# Fitting a nanobody to a Tetrasphaera ACT domain protein

An aspartate sits on a helix of our target, an ACT domain-containing protein from Tetrasphaera, placing a negative charge beside a run of nonpolar side chains. A nearby strand and loops complete the site. All structures and binding effects described here come from computation, and none has been measured at the bench.

Target sequence: MAGASGVPGASGVSGTPGQARALVVPQAADDATVLEVRADDRLGLLHELGMTFARAGLSVRSAHIATYAGQTLDTFYLTEFGGRLLEPAKVAQVVAMVIDTCDGHPPA

Starting nanobody: DVQLQASGGGSVQAGGSLRLSCVASQNISSFAELGWYRQVPGSQRERVALIRGDNIFYAGSVEGRFTISRDNAKNSIYLQMNNLKPEDSAVYYCRAILYQAYWGQGTQVTVSS

In silico complex, binder last:
């Protein structure tokens, strides 16, 4: 069965059920900041998230992608360029950017 | 689990001022982002102002006229709107991001000529 393949929600108006969650998992890795993302799955979401991390100045060392019942639960292992763990200000930035990407809001 | 209650909307003449308030049901000091959006019927919600860490962003159409602020002791987010124009008429929604986005119910702003 094809997953929900509808048009990505329009920004603002369609912020509705299945809102994305993004959570840093503390101390889950020594050499990366671990971000768990739960969202409604859609075509192109992983690509858009990759672009989101690049815009935030981050490298993705690895990712674990799990999809069930039209939802994705993704785990990303992130560093700043140069391999450093994310500073708290960067964490806030990427959490907000990831939520916007998943919910279809344009970045600021 | 986080509830946001927006208030302070109303009707004013062009050139007037309003202050919107948004009260959260929990402490907001650790939120990743706090912001205000607005929506005219038939259009998408647009970003008006946001606080992300130490950075503040305003839409170009409101810069210099609107000021976003926060009061962590009152779990509150504010939007001071000065020199209002008819095109500022909209439903204004507060939004807060902790590990997901939370939206207030909206408050109507109507600016008449």
């Amino acid at each position: 069965m094809a997953g929900a393949s509808g048009v990505p929600g329009a920004s603002g108006v369609s912020g509705t059920p299945g809102q994305a969650r993004a959570l840093v998992v503390p101390q889950a890795a020594d050499d990366a900041t671990v971000l768990e993302v739960r969202a409604d799955d859609r075509l192109g979401l992983l690509h858009e998230l990759g672009m989101t991390f690049a815009r935030a100045g981050l490298s993705v060392r690895s990712a674990h992608i799990a999809t069930y019942a039209g939802q994705t639960l993704d785990t990303f292992y992130l560093t700043e360029f140069g391999g450093r763990l994310l500073e708290p200000a960067k964490v806030a930035q990427v959490v907000a950017m990831v939520i916007d990407t998943c919910d279809g809001h344009p970045p600021a | 689990d986080v509830q946001l209650q927006a208030s302070g909307g109303g009707s004013v003449q062009a050139g007037g001022s309003l202050r919107l308030s948004c009260v959260a049901s929990q402490n907001i000091s650790s939120f990743a982002e706090l912001g205000w959006y607005r929506q005219v019927p038939g259009s998408q919600r647009e970003r008006v102002a946001l606080i992300r860490g130490d950075n503040i962003f305003y839409a170009g159409s409101v810069e210099g006229r609107f000021t976003i602020s926060r009061d962590n002791a009152k779990n509150s987010i504010y939007l001071q709107m000065n020199n209002l124009k008819p095109e500022d008429s909209a439903v204004y929604y507060c939004r807060a991001i902790l590990y997901q986005a939370y939206w207030g119910q909206g408050t109507q702003v109507t600016v008449s000529s």

Numbering runs sequentially along each chain, without an antibody scheme. The aspartate is target D100, which forms salt bridges with the nanobody's R47 and R95. Each round mutates the current lead, meaning the best nanobody so far.

## Round 1: Q100Y and A101I

Problem: In CDR3, Q100 hydrogen-bonds to and rests against target R21, while A101 grazes target Q19, A20, I99 and D103. Do Q100Y and A101I affect binding?

Solution: They seem to: predicted binding weakens greatly, and the starting design stays. No reliable pose emerges. The larger side chains may crowd the interface, but their effects cannot be separated.

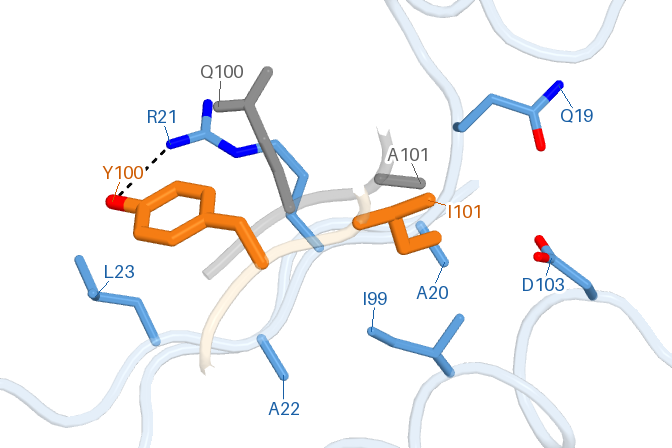
Q100Y and A101I near target Q19, A20, R21, I99 and D103, with old side chains gray, new ones orange and target residues blue. Here and below, any dashes link polar atoms that lie close in one sampled model; a bond that most other predictions lack is treated as absent in the text.

## Round 2: E33V

Problem: E33 in CDR1 lies against target A96, close to the like charge of target D100. Is E33V an upgrade or a downgrade?

Solution: A large predicted downgrade, with no dependable placement on the target. The glutamate may support the nanobody's own arginines or loop shape, though its target contacts do not explain the loss.

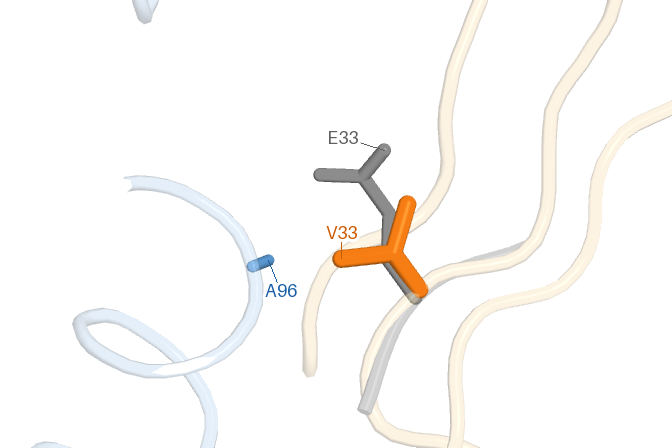
E33V beside target A96.

## Round 3: I97K and Y99I

Problem: In CDR3, I97 touches target A96 and I99. Its neighbor Y99 lies against target R21 and L23 and makes a backbone hydrogen bond with target A22. Which way does affinity move with I97K and Y99I?

Solution: Steeply downward in the prediction, leaving the pose uncertain. A charge on a nonpolar patch and a missing aromatic ring could each contribute.

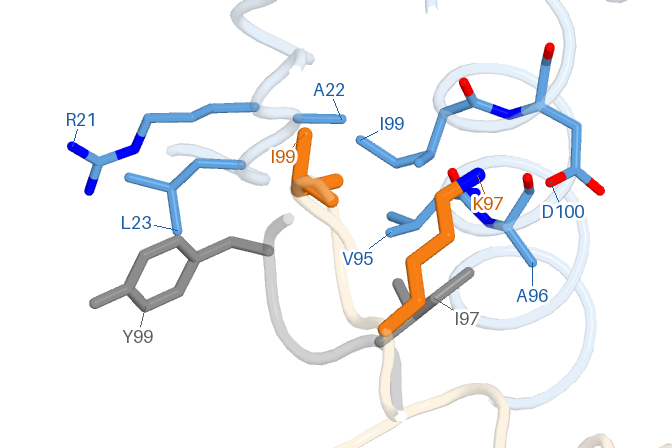
I97K and Y99I laid onto the earlier pose, near target R21, A22, L23, A96 and I99.

## Round 4: L50M and Q100R

Problem: L50 in CDR2 has no lasting target contact, and Q100 hydrogen-bonds to target R21. L50M with Q100R: keep or toss?

Solution: Keep; predicted binding improves, and this becomes the current lead. M50 reaches target A108, R100 lies against target R21 despite their like charges, and the nanobody's Y93 now meets target P8. Added packing may outweigh the repulsion, but neither mutation can claim the gain alone.

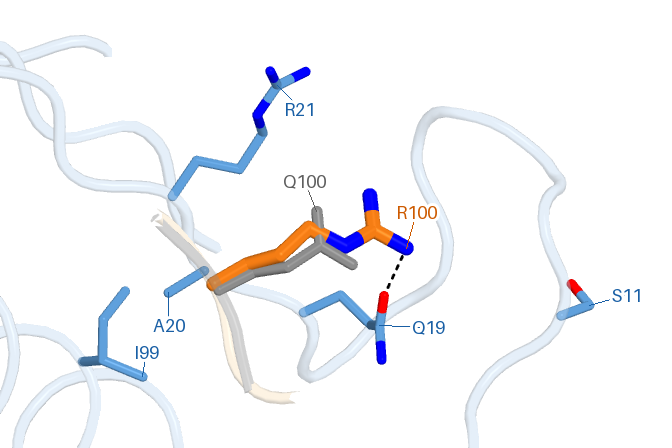
Q100R near target Q19, A20 and R21, with the old binder laid onto the new pose.

## Round 5: G53N and D54N

Problem: In CDR2, G53 makes no consistent contact and D54 brushes target A89. Do G53N and D54N change binding?

Solution: They don't appear to in the prediction, so the current lead stays. N53 touches target A89 and hydrogen-bonds to its backbone, while N54 finds no steady partner and M50 loses target A108. The gains and losses may cancel.

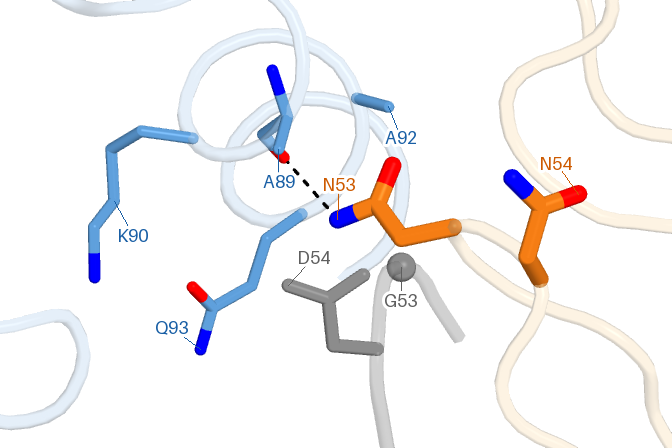
G53N and D54N beside target A89, K90, A92 and Q93.

## Round 6: M50S and R52G

Problem: M50 touches target A108. R52, also in CDR2, lies along target Q93, A96 and M97 and forms a salt bridge with target D100. Is M50S with R52G an upgrade or a downgrade?

Solution: A predicted upgrade, and both mutations enter the current lead. Neither new residue holds a target contact, and the nanobody shifts. Smaller side chains may let the rest of the surface settle better, since the lost contacts alone cannot explain a gain.

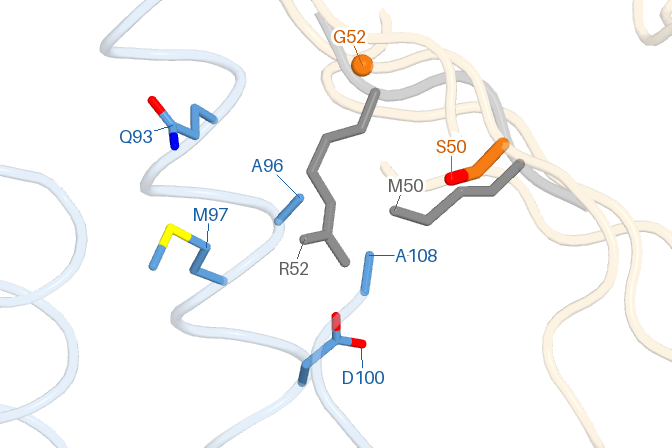
M50S and R52G with target Q93, A96, M97, D100 and A108.

## Round 7: A32L and G53N

Problem: A32 in CDR1 sits against target A92 and V95, and G53 now skims target A89 and A92. Where does affinity go with A32L and G53N?

Solution: Far downward, as computed. L32 keeps the same partners and N53 has no steady one, but the pose moves, taking E33 off target A96 and breaking the bridge from R47 to target D100. The leucine may act as a wedge.

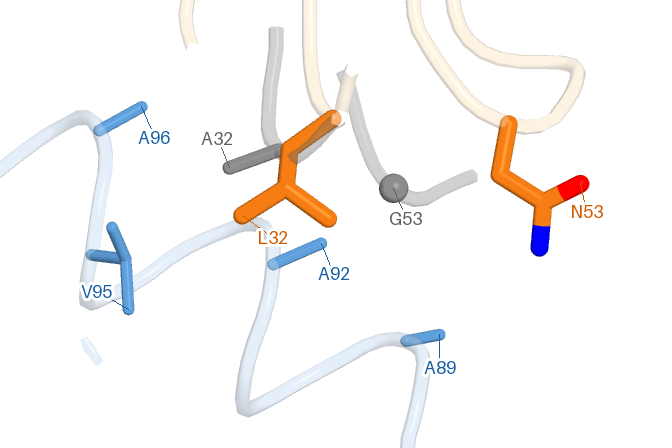
A32L and G53N near target A89, A92, V95 and A96.

## Round 8: G53E and R100Y

Problem: G53 lightly touches target A89 and A92, while R100 rests on target R21 and now hydrogen-bonds to target Q19. G53E with R100Y: keep or toss?

Solution: Toss; predicted binding is much worse, with no trustworthy pose. Tyrosine at nanobody position 100 also appears in round 1, which suggests a poor fit, but both times another mutation accompanies it.

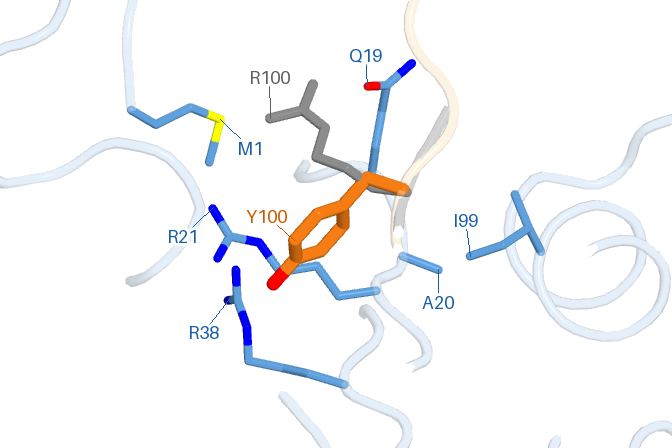
R100Y laid onto the earlier pose, near target Q19, A20 and R21.

## Round 9: F57L and Y99F

Problem: F57 in CDR2 contacts target A108, and Y99 covers target R21 and L23. Do F57L and Y99F affect binding?

Solution: They seem to: modelled binding weakens sharply. The pose shifts, L57 loses target A108, and F99 retains only the backbone bond to target A22. The tyrosine hydroxyl may help seat the ring, although F57L could also be responsible.

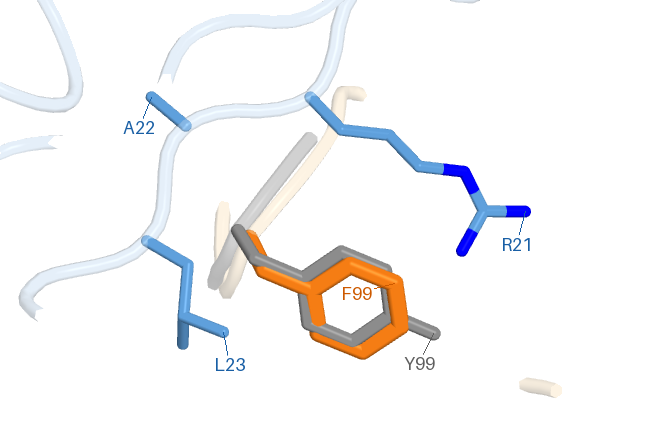
Y99F beside target R21, A22 and L23.

## Round 10: A32L

Problem: The methyl group of A32 meets target A92 and V95 on the helix. Is A32L alone an upgrade or a downgrade?

Solution: A large computed downgrade. L32 touches the same residues, but the nanobody moves and R47 again loses its salt bridge to target D100. This mutation is enough to do harm without G53N, probably because the space suits only a small side chain.

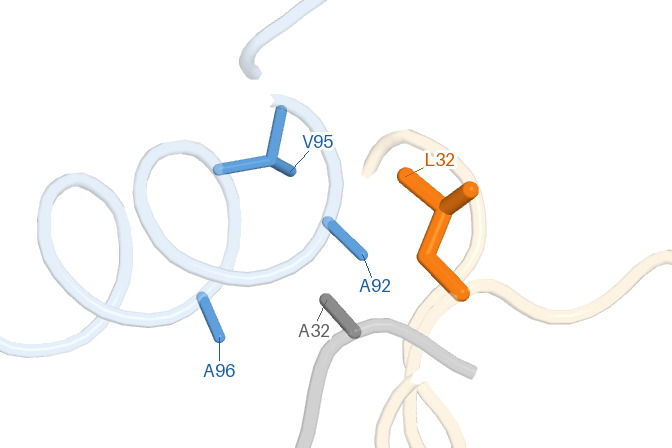
A32L with target A92, V95 and A96.

## Round 11: Y99L

Problem: Y99 pairs its backbone with target A22 and leans on target R21 and L23. Which direction does affinity take with Y99L?

Solution: Sharply downward in the model, with no convincing pose. This time position 99 changes alone. Leucine is nonpolar but lacks the flat ring and hydroxyl, so the target strand seems to need more than a greasy neighbor.

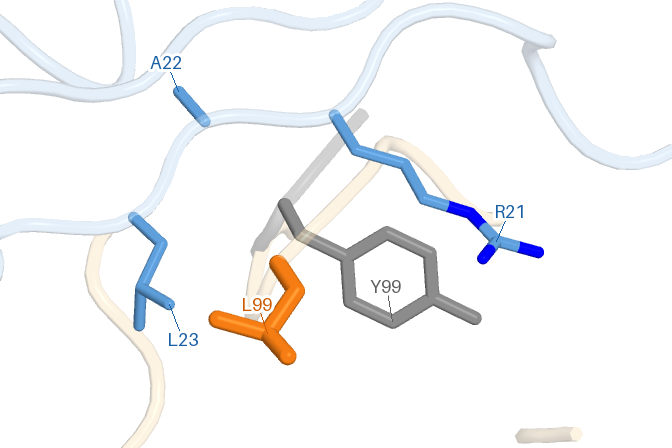
Y99L beside target R21, A22 and L23.

## Round 12: F57W and R95W

Problem: F57 rests on target A108, and R95 in CDR3 pairs with the charge of target D100. F57W with R95W: keep or toss?

Solution: Toss; expected binding falls greatly, and the nanobody cannot be placed reliably. Tryptophan cannot form a salt bridge, and either bulky ring might also obstruct the fit.

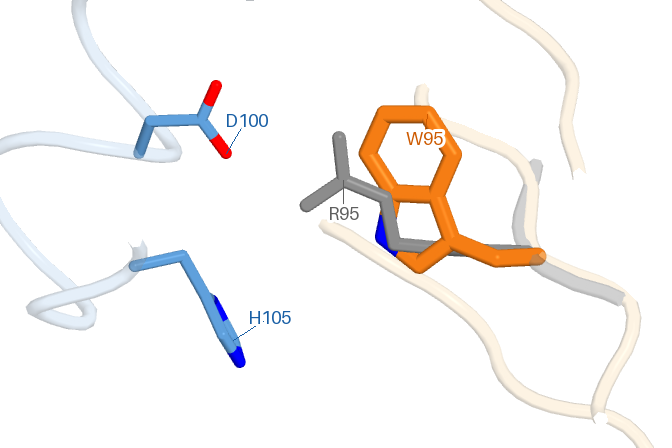
R95W laid onto the earlier pose, near target D100 and H105.

## Round 13: G53A and Y99I

Problem: G53 just reaches target A89 and A92, while Y99 lies along target R21, A22 and L23. Do G53A and Y99I alter binding?

Solution: They seem to: predicted binding is far weaker. In a shifted pose, A53 meets target A89, and I99 keeps the backbone bond but loses the packing on target R21 and L23. Given round 11, the missing tyrosine is the likelier cause.

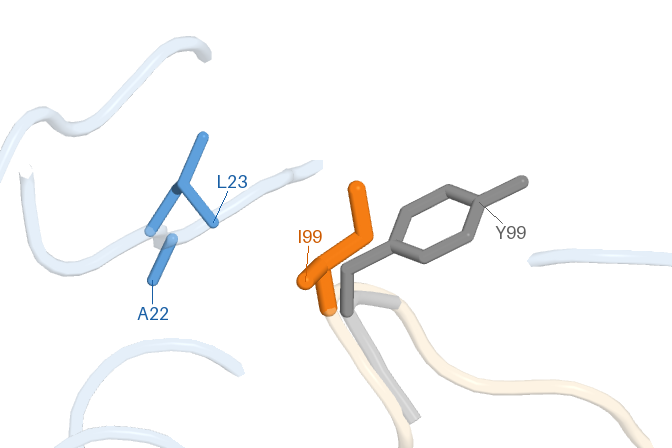
Y99I near target A22 and L23, with the old binder laid onto the new pose.

## Round 14: R95A

Problem: R95 forms a salt bridge with target D100. Is R95A an upgrade or a downgrade?

Solution: A severe predicted downgrade, leaving no clear pose. Alanine adds no bulk and nothing else changes, so the loss points to the arginine itself, most likely its charge pairing.

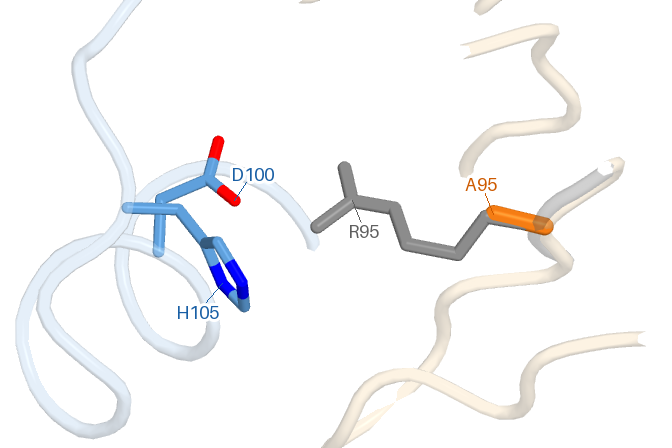
R95A laid onto the earlier pose, near target D100 and H105.

## Round 15: D54A and R95H

Problem: D54 grazes target A89, and R95 bridges to target D100. Which way does affinity move with D54A and R95H?

Solution: Far downward by prediction, again without a settled pose. Histidine is shorter than arginine and mostly uncharged at neutral pH, so it probably cannot sustain the bridge. Any contribution from D54A is unresolved.

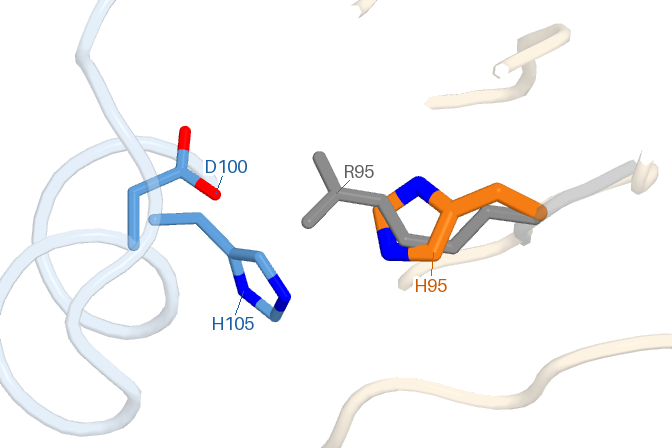
R95H laid onto the earlier pose, near target D100 and H105.

## Round 16: F57Y and A101G

Problem: F57 contacts target A108, while A101 skims target Q19, A20, I99 and D103. F57Y with A101G: keep or toss?

Solution: Toss; computed binding worsens greatly. Y57 still meets target A108, but the pose shifts. G101 and R100 hydrogen-bond to the backbone of target G18, R95 gains a bridge to target D103, and R100 loses its bond to target Q19. These contacts do not explain the drop, though glycine might loosen CDR3.

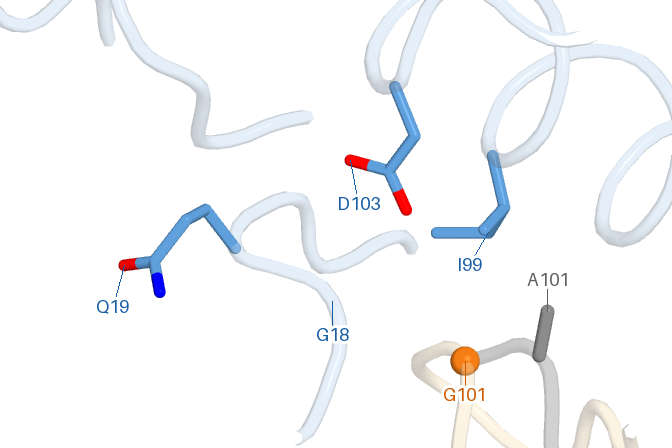
A101G with target G18, Q19, I99 and D103.

## Round 17: D54Y

Problem: D54 makes only glancing contact with target A89. Does D54Y affect binding?

Solution: It seems to: predicted binding improves, and D54Y joins the current lead. Y54 spreads over target A89, K90 and Q93 and hydrogen-bonds to the backbone of target K90. The larger side chain probably covers helix surface that aspartate cannot reach.

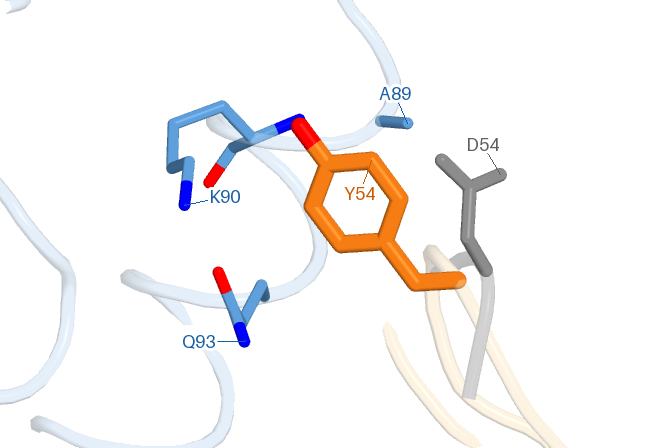
D54Y beside target A89, K90 and Q93.

## Round 18: F57Y and A101V

Problem: F57 lies against target A108, and A101 brushes target Q19, I99 and D103. Is F57Y with A101V an upgrade or a downgrade?

Solution: A major modelled downgrade, with no reliable pose. Every replacement of A101, larger or smaller, accompanies a big loss, so alanine may suit this loop. However, none is tested alone, and F57Y is shared with round 16.

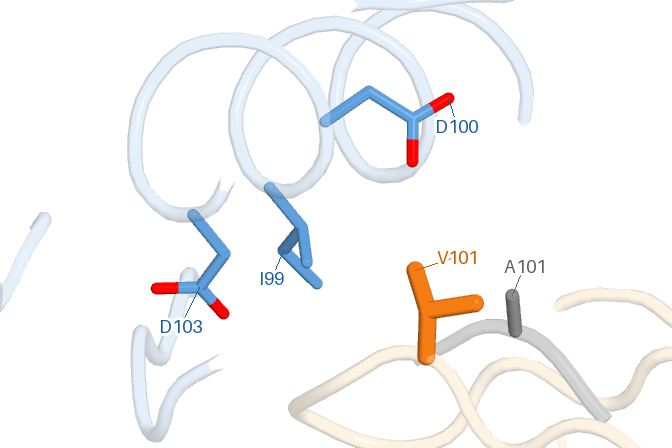
A101V near target I99, D100 and D103.

## Round 19: F57R and R100S

Problem: F57 touches target A108, and R100 lies against the similarly charged target R21. Where does affinity go with F57R and R100S?

Solution: Downward in the prediction, so the current lead stays. S100 touches target Q19 and hydrogen-bonds to the backbone of target A20, but R57 only grazes target A108. Framework residues R47 and W103 lose their packing on target A108 and H105, respectively. A looser hold on the target's tail may outweigh the new bond.

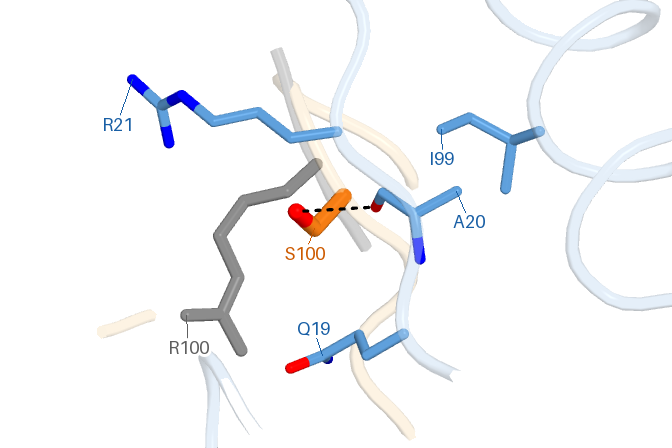
R100S near target Q19, A20, R21 and I99.

## The resulting design

The best design overall comes from round 17. It carries L50S, R52G, D54Y and Q100R relative to the start, and is predicted to bind far better, with a confidently modelled interface.

Final nanobody: DVQLQASGGGSVQAGGSLRLSCVASQNISSFAELGWYRQVPGSQRERVASIGGYNIFYAGSVEGRFTISRDNAKNSIYLQMNNLKPEDSAVYYCRAILYRAYWGQGTQVTVSS

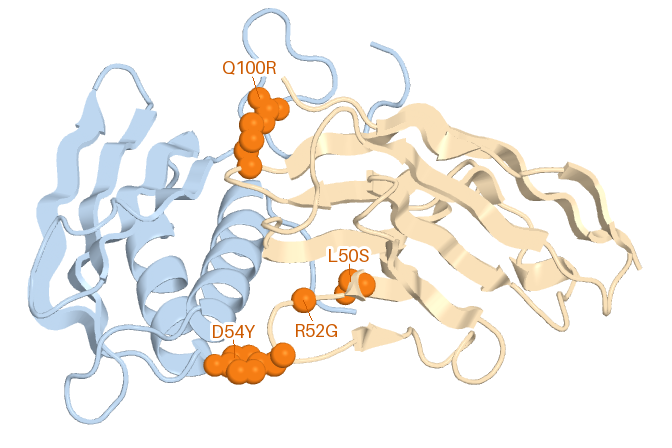
The whole final complex, with the target pale blue, the binder pale orange and side chains that differ from the start as orange spheres.

## What this target wants

The predictions favor arginines at nanobody positions 47 and 95 facing target D100, and tyrosine at 99 along the target strand. Single mutations support R95 and Y99, while the case for R47 rests on its contacts.

Against the target helix, they favor a small A32, glutamate at 33, a nonpolar I97 and tyrosine at 54, the only gain traced to one mutation. The small S50 and G52 are favored as a pair. Evidence for keeping F57, I97, R100 and A101 comes only from combined mutations, and W103 touches target H105 but is never varied.

The predictions argue against bulk at 32, valine at 33, and replacing R95 or Y99. They also caution against judging a mutation by one contact, since a new hydrogen bond can accompany weaker predicted binding and a lost salt bridge can accompany a gain.